# Mutating an antibody against a helix-turn-helix protein

Our target is a helix-turn-helix domain protein from Tepidanaerobacter: MNIGHRIKQIRIAKGLQGIQLAEKVGITNVYLSYLENGTKIPSIETLQKICDALGITLSEFFMDENANLPPEYQELIENVKVLSPKQLELLNEFLKTLRQ

Our starting binder is an antibody Fv: VH: QVQLVQSGAEVKKPGASVKVSCKAFGYISPKSPIHWVRQAPGQGLEWVGWIRPSNGETNYAQKFQGRVTMTRDTSISTAYMELSRLRSDDTAVYYCARARVVLGALDIWGQGTMVTVSS VL: DIQMTQSPSSVSASVGDRVTIACRASESTGMPVNWYQQRPGKAPQLLIYANEFLESGVPSRFSGSGSGTDFTLTINSLQPEDFATYYCQQNYNGRSTFGGGTKLEIK

In silico complex, binder last:
């Protein structure tokens, strides 16, 4: 997933201009532009603020609505929604080791 | 893969009602609205309304307000559209389609149900 | 409800041509437009969402743009499979509106 593309897609889908979202988050429009085009990657804290301003949860931000996942994968996604940002980071690190 | 499968074609007389079903196979979030869109022969797409399966919330196009009722049965993953007091200009193919929860686009469509209203 | 006006209602073009289809909203809502392709006898398929993002599997010869009341779909280097009817759509205040459609025919 391209994080910046996802931010922009959701912002546009919600009918928000870049400056409107930036104001709601408490960041500059220039910085939001860097996030959306991939020049900079937001911290988890910044991403949470962006999701709050978009009126979605962090789990909805990462939802892949195009994927037809088997039921066991859907259950995993639901379980992941209750993790803290730190717990999610550790889980992702573990999952990366399995790709090797 | 996720599919929406609709009930078969219907032939009705003016003044009657029709109820079209739309069954989901595979997983669709119950927060995703199911839209109904119709297309008269040789014409464009016309939005009828949507229903959100999770809570039963509906929104109808003003043209259909008072004549359309959308319901769902979550136990069988099925949405319904009922159109009453049918008239000849209701003759159309009726599609159901899933809207993405976050992005709102209609990315999964049923095959369509032909409803013919004739005397 | 808003109205979406598509133009042209039909266009005749050759393979390899560039075609632009316009969609105009009756008022500026701030909301984006989605584009759908419909082949004869088939259900519509999502082509572009949120003005400019291609649905998975859609070739890069398709592009979308627009803001305010004016939105466009552009097809570069038309292919035989692109001859279909195209619809724009906007969601506003929980309601949806489709454009009238543009039929793209082979010259």
């Amino acid at each position: 997933m391209n994080i910046g593309h996802r931010i922009k897609q959701i912002r546009i889908a919600k009918g928000l201009q870049g400056i409107q979202l930036a104001e709601k988050v408490g960041i500059t429009n220039v910085y939001l532009s860097y996030l959306e085009n991939g020049t900079k990657i937001p911290s988890i804290e910044t991403l949470q603020k962006i999701c709050d301003a978009l009126g979605i949860t962090l789990s909805e931000f990462f939802m892949d609505e195009n994927a037809n996942l088997p039921p066991e994968y859907q259950e995993l996604i639901e379980n992941v929604k209750v993790l803290s940002p730190k717990q999610l980071e550790l889980l992702n690190e573990f999952l990366k080791t399995l790709r090797q | 893969q996720v599919q929406l499968v609709q009930s078969g074609a219907e032939v009705k007389k003016p003044g009657a009602s029709v109820k079209v079903s739309c069954k989901a196979f595979g997983y669709i979030s119950p927060k995703s609205p199911i839209h109904w869109v119709r297309q008269a022969p040789g014409q464009g797409l016309e939005w009828v309304g949507w229903i959100r399966p999770s809570n039963g919330e509906t929104n109808y196009a003003q043209k259909f307000q008072g004549r359309v009722t959308m319901t769902r049965d979550t136990s069988i993953s099925t949405a319904y559209m009922e159109l009453s007091r049918l008239r000849s200009d209701d003759t159309a193919v009726y599609y159901c389609a899933r809207a993405r929860v976050v992005l709102g686009a209609l990315d999964i469509w049923g095959q369509g149900t032909m409803v013919t209203v004739s005397s | 409800d808003i109205q979406m006006t598509q133009s042209p209602s039909s266009v005749s073009a050759s393979v390899g041509d560039r075609v632009t289809i316009a969609c105009r909203a009756s008022e500026s809502t701030g909301m984006p437009v989605n584009w759908y392709q419909q082949r004869p006898g088939k259900a519509p398929q999502l082509l572009i969402y949120a003005n400019e993002f291609l649905e998975s599997g859609v070739p890069s010869r398709f592009s979308g743009s627009g803001s305010g009341t004016d939105f466009t779909l552009t097809i570069n280097s038309l292919q035989p499979e692109d001859f279909a009817t195209y619809y724009c759509q906007q969601n506003y205040n929980g309601r949806s509106t489709f454009g009238g459609g543009t039929k793209l025919e082979i010259k």

Binder residues carry HC for the heavy chain or LC for the light, and unlabelled residues are the target's. Numbering runs sequentially along each chain. Every structure and outcome here is a computed prediction, with nothing measured at the bench.

The site has two main parts. Along a target helix, LC Glu52 forms a salt bridge with Lys8 and LC Tyr49 hydrogen-bonds to Gln9, while HC Val102, HC Leu103, LC Pro32, LC Ala50 and LC Phe53 cover much of the surface from Lys8 to Ala13. At a target loop, HC Arg98, HC Arg100 and HC Val101 make hydrogen bonds to Glu65 or Asn66. This starting design is our first lead.

## 1. HC Y27S/V101T and LC Y49F/E52N

Does HC Y27S/V101T with LC Y49F/E52N make the binder less effective? Yes, it is predicted to bind less well.

Beforehand, HC Tyr27 rests on Gln74 and the HC Val101 backbone bonds to Glu65. The light-chain mutations remove a hydroxyl beside Gln9 and the charge paired with Lys8. This candidate cannot be placed reliably on the target, and no single mutation can be blamed.

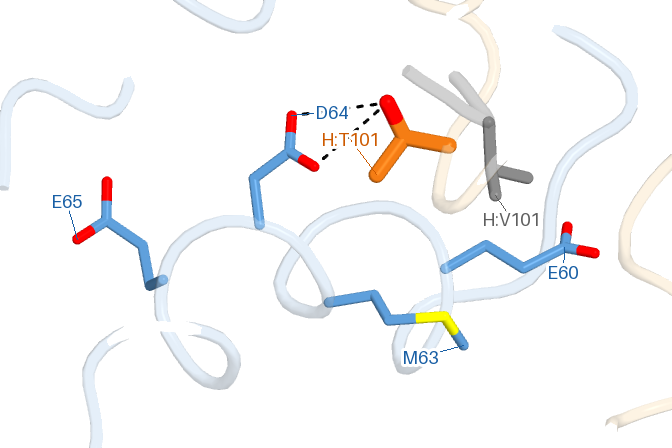
HC V101T beside target Glu60, Met63 and Glu65, with the old side chain gray, the new one orange and target residues blue. Throughout, dashed lines are the polar contacts of just the one model drawn; the text goes by what most predictions agree on, which may be fewer bonds.

## 2. LC V33A/Y49V/E55Q/S96A

If we introduce LC V33A/Y49V/E55Q/S96A, should we expect improvement? Yes, better binding is expected, and this becomes the current lead.

The short LC Val49 gives up the tyrosine's hydrogen bond and packing with Gln9. LC Gln55 grazes Asn66 as the glutamate did, and the other two positions make no lasting contact. These contacts leave the gain unexplained, but the bond to Gln9 is evidently dispensable here.

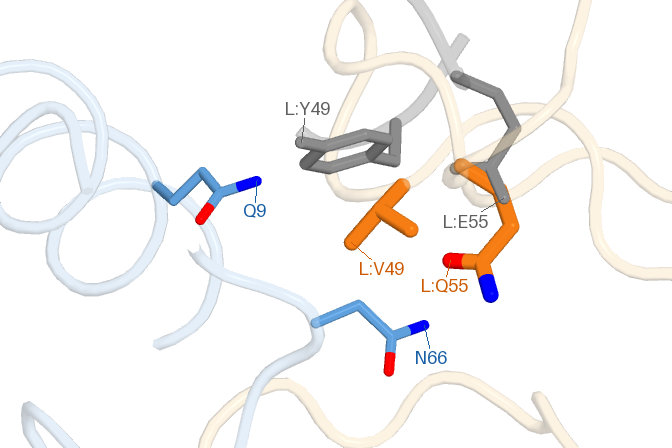
LC Y49V/E55Q with target Gln9 and Asn66.

## 3. HC R100F/V101L and LC F53Y/S56P

Is binding better after HC R100F/V101L with LC F53Y/S56P? No, it is predicted to be far worse.

In the current lead, HC Arg100 forms a salt bridge with Glu65, and LC Phe53 lies across Lys8, Gln9 and Ile12. The other two positions touch only lightly. No dependable pose emerges. Phenylalanine cannot replace the arginine's charge, which is one plausible cause among four changes.

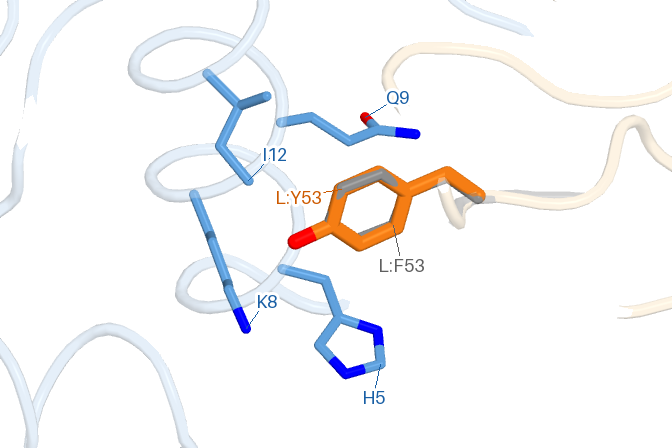
LC F53Y laid onto the earlier pose, with target His5, Lys8, Gln9 and Ile12.

## 4. HC P33R and LC G94D

Would HC P33R with LC G94D bind any differently from the current lead? No, predicted binding is essentially the same, so neither is kept.

Neither position holds a contact before or after, which may be why two new charges are tolerated.

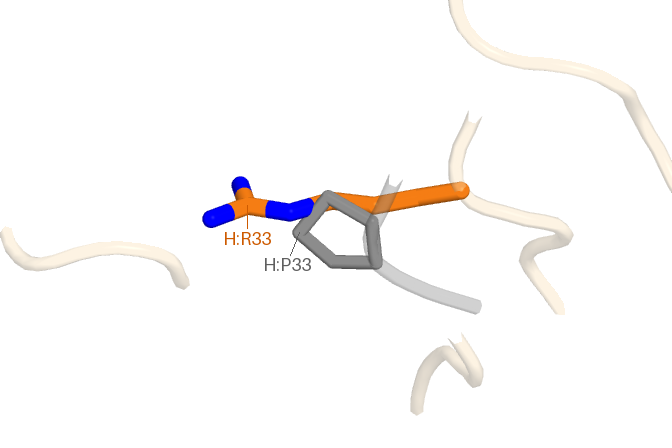
HC P33R, with no target residue near enough to draw.

## 5. HC A105D

What is the net effect of HC A105D? A gain in predicted binding, and we carry it forward.

Neither alanine nor aspartate at this CDR-H3 position steadily touches the target. The pose shifts, and HC Lys31 loses a salt bridge with Glu60. The aspartate may influence how its loop sits, although direct contacts offer no explanation.

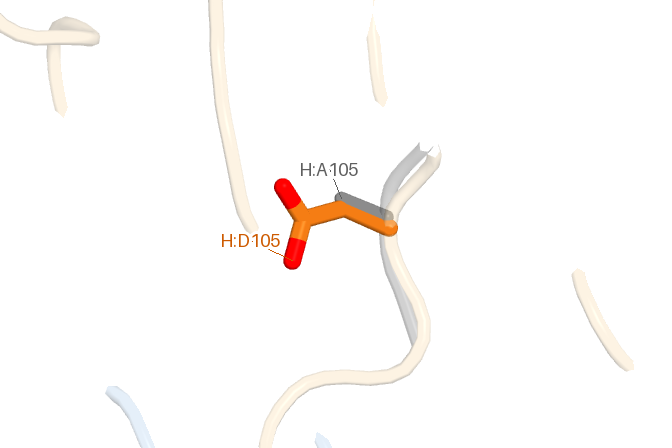
HC A105D, with the old binder laid onto the new pose and no target residue near enough to draw.

## 6. HC Y27K/L103F/D107T and LC P32T

Does HC Y27K/L103F/D107T with LC P32T weaken the binder? Yes, predicted binding falls sharply.

HC Leu103 sits against Gln9 and Ile10, and LC Pro32 against Ile12 and Ala13, while the other two positions only skim the target loop. The candidate finds no reliable placement. A bulky ring or a polar threonine may fit this largely nonpolar helix surface poorly, but we cannot separate the effects.

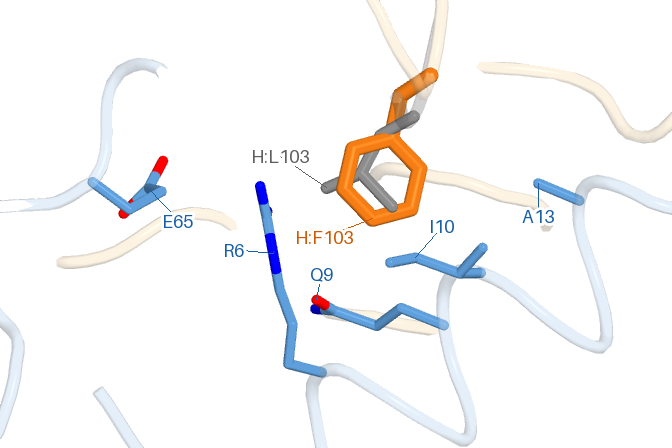
HC L103F with target Arg6, Gln9, Ile10 and Ala13.

## 7. HC Y27R and LC P32I

Should we expect HC Y27R with LC P32I to improve the binder? No, expect a steep decline.

LC Ile32 still covers Ile12 and Ala13, while HC Arg27 loses the tyrosine's faint touch on Ala67. The binder shifts: HC Arg98 and HC Arg100 release Glu65, the latter moving to Asp64, and LC Ala50 slides from Ile12 to Gln9. Proline's rigidity may help set the pose, though either mutation could be responsible.

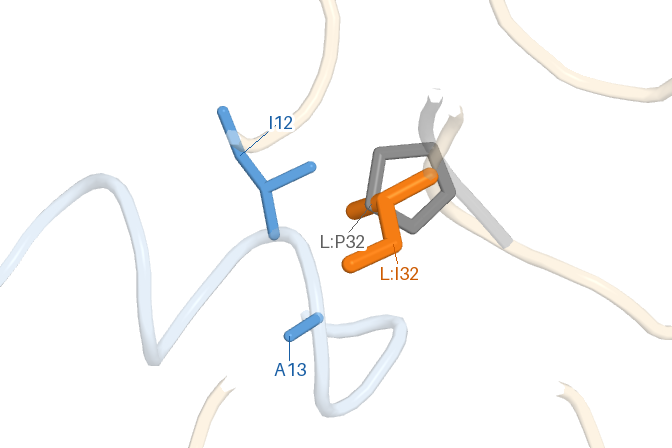
LC P32I with target Ile12 and Ala13.

## 8. HC R100H/V101K/L103N and LC G30Q

Is binding better after HC R100H/V101K/L103N with LC G30Q, or not? It is predicted to be worse.

HC Lys101 gains a salt bridge with Glu60 and HC Asn103 a hydrogen bond to Arg6, while LC Gln30 stays peripheral. However, the leucine's packing on Gln9 and Ile10 disappears, as does the arginine's on Glu65, and in the shifted pose HC Arg98 loses its bond to Glu65. The new polar pairs apparently cannot repay those losses.

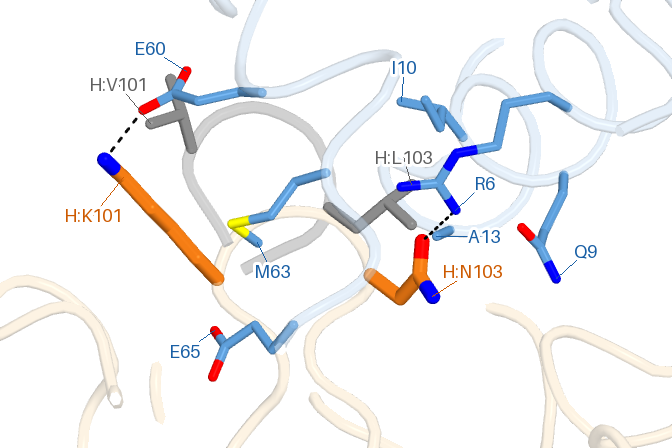
HC V101K/L103N with target Arg6, Gln9, Ile10, Glu60 and Glu65.

## 9. LC E52L

Would LC E52L change how well the binder holds the target? Yes, it is predicted to bind far more weakly.

Leucine cannot form the salt bridge that LC Glu52 makes with Lys8, and no trustworthy pose remains. Because this mutation stands alone, we have good reason to infer that the charge pair helps anchor the light chain.

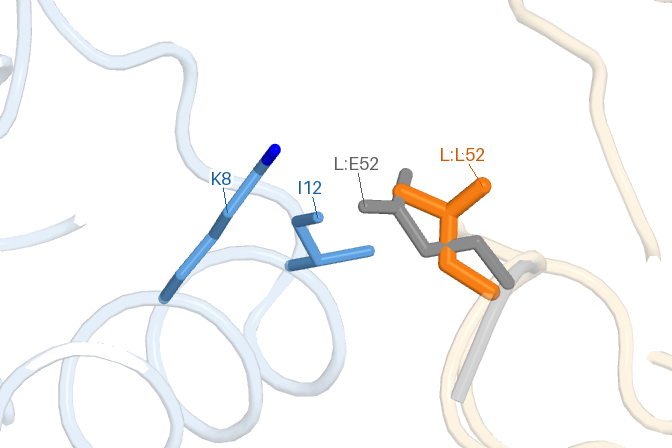
LC E52L laid onto the earlier pose, with target Lys8 and Ile12.

## 10. HC V102P/G104E and LC G30N/V49Y

What is the net effect of HC V102P/G104E with LC G30N/V49Y? Essentially none is predicted, and the current lead stays.

HC Pro102 keeps the valine's contact with Ile10 and trades Glu60 for Ile56. LC Asn30 settles against Gly15, LC Tyr49 regains its bond to Gln9, and HC Glu104 makes no stable contact. As the pose moves, HC Arg98 loses Glu65 and LC Phe53 loses Ile12, so gains and losses may cancel.

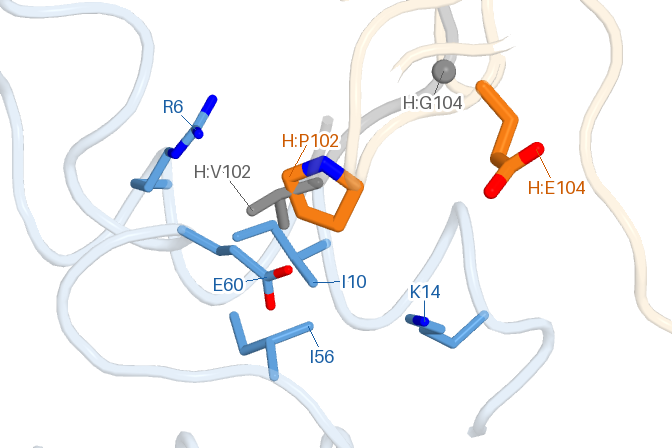
HC V102P/G104E with target Ile10, Lys14, Ile56 and Glu60.

## 11. LC M31Q/E52Y

Does LC M31Q/E52Y render the binder less effective? Yes, modelled binding is weaker.

LC Gln31 brushes Ala13, Lys14 and Gly15, as methionine did. LC Tyr52 leans on Ile12 instead of pairing with Lys8, and the pose shifts, costing HC Arg98 its bond to Glu65. As with leucine, an uncharged side chain seems a poor substitute for this glutamate.

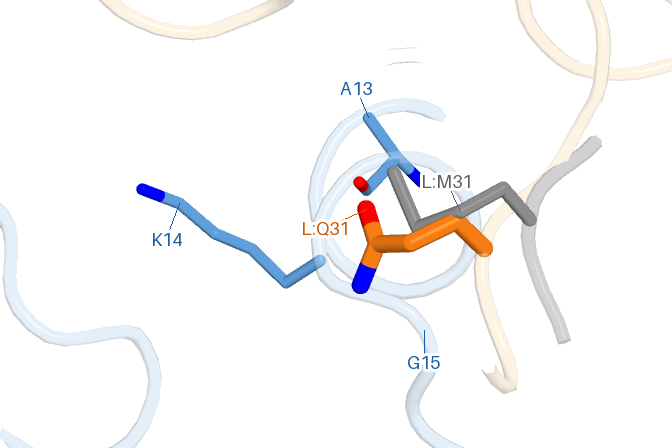
LC M31Q with target Ala13, Lys14 and Gly15.

## 12. LC G30P

If we introduce LC G30P, should the binder improve? No, expect no meaningful change, so the glycine stays.

The pose shifts, and proline rests against Gly15, which glycine only grazed. Extra contact at this edge seems to be worth little.

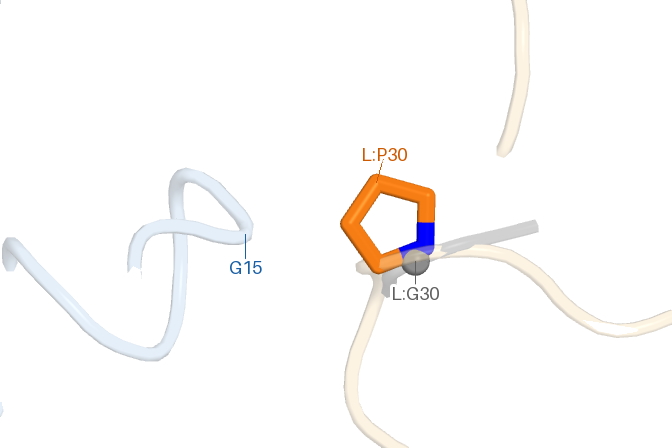
LC G30P with target Gly15.

## 13. HC R100K/L103F

Is binding better after HC R100K/L103F? No, the prediction is much worse.

Lysine keeps the charge beside Glu65 but lacks arginine's flat guanidinium group. Phenylalanine is hydrophobic like the leucine on Gln9 and Ile10, but larger and stiffer. Both candidates carrying HC L103F lack a credible pose, which suggests that shape matters, though neither isolates that mutation.

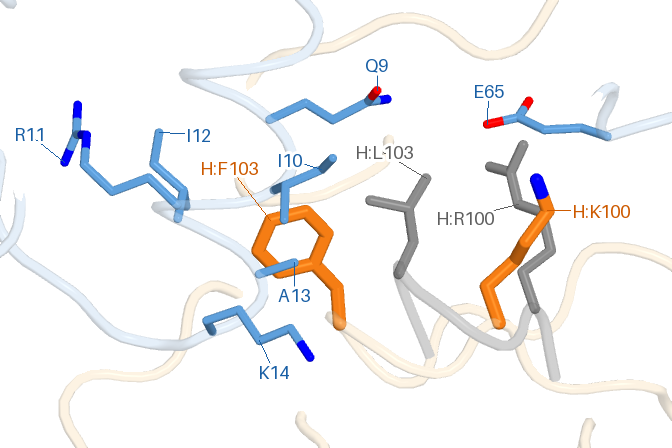
HC R100K/L103F laid onto the earlier pose, with target Gln9, Ile10, Ala13 and Glu65.

## 14. HC P33R/G104E

Would HC P33R/G104E bind any differently from the current lead? Yes, it is predicted to bind more strongly, and it takes over as the current lead.

Neither position has a persistent target contact before or after, so contacts do not explain the gain. Each mutation appeared earlier, with other partners, in a candidate that changed little. Their value may depend on the surrounding sequence.

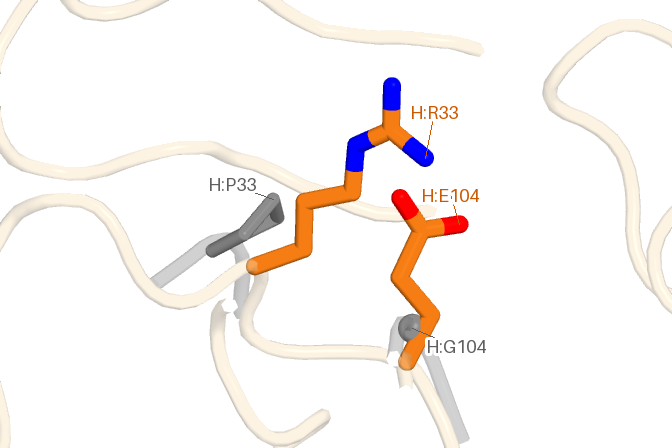
HC P33R/G104E, with no target residue near enough to draw.

## 15. HC D105A

What is the net effect of giving the current lead HC D105A? A large loss in predicted binding, so the aspartate stays.

Again neither residue steadily contacts the target, and again the pose moves. HC Lys31 and HC Arg100 gain salt bridges with Glu60 and Glu65 respectively, while LC Ala50 leaves Ala13. More salt bridges need not make a better design. The aspartate is favored in both directions, probably through an indirect effect on the pose.

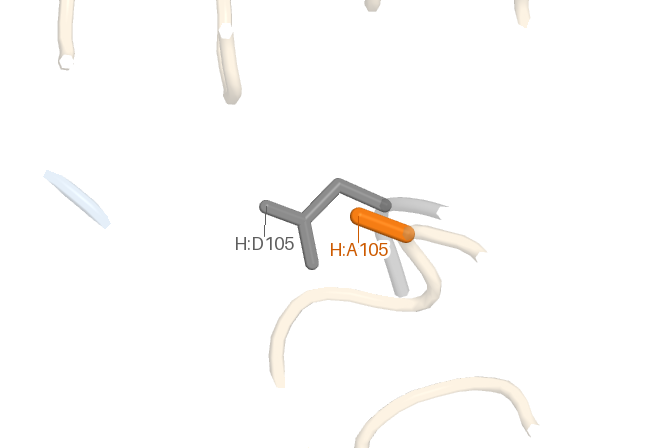
HC D105A, with no target residue near enough to draw.

## What does this target want?

The best design is candidate 14, which carries HC P33R/G104E/A105D and LC V33A/Y49V/E55Q/S96A: VH: QVQLVQSGAEVKKPGASVKVSCKAFGYISPKSRIHWVRQAPGQGLEWVGWIRPSNGETNYAQKFQGRVTMTRDTSISTAYMELSRLRSDDTAVYYCARARVVLEDLDIWGQGTMVTVSS VL: DIQMTQSPSSVSASVGDRVTIACRASESTGMPANWYQQRPGKAPQLLIVANEFLQSGVPSRFSGSGSGTDFTLTINSLQPEDFATYYCQQNYNGRATFGGGTKLEIK

It is predicted to bind far better than the start, with moderate confidence in its interface.

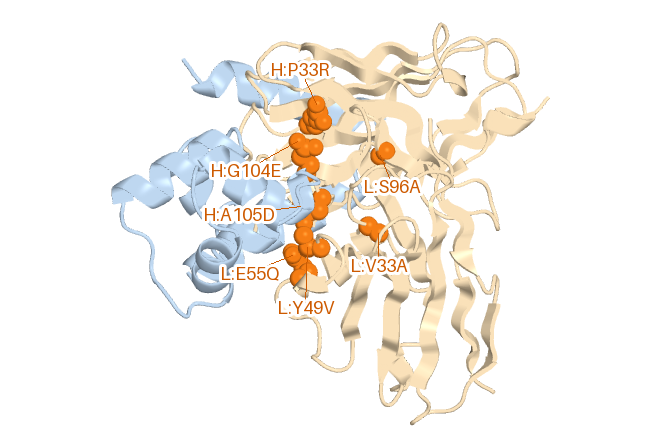
The final complex, with the target pale blue, the binder pale orange and side chains that differ from the start as orange spheres.

On the helix, the predictions favor an acidic LC Glu52 opposite Lys8, alongside close-fitting nonpolar side chains: HC Val102 and HC Leu103 at Ile10, compact LC Pro32 and LC Ala50 at Ile12 and Ala13, and aromatic LC Phe53 across His5, Lys8, Gln9 and Ile12. At the loop, they favor basic HC Arg98 and HC Arg100 around Glu65, with the HC Val101 backbone bonding to it. The final model also sets heavy-chain framework against the target, including HC Phe25 on Ile77 and Val80 and HC Asp73 paired with Lys96, though no candidate tests those positions.

Away from direct contact, the predictions favor HC Asp105 and, as a pair, HC Arg33 and HC Glu104. They argue against removing the charge of LC Glu52 or HC Asp105 and, less certainly because those mutations came in groups, against replacing HC Arg100, HC Val101, HC Leu103 or LC Pro32.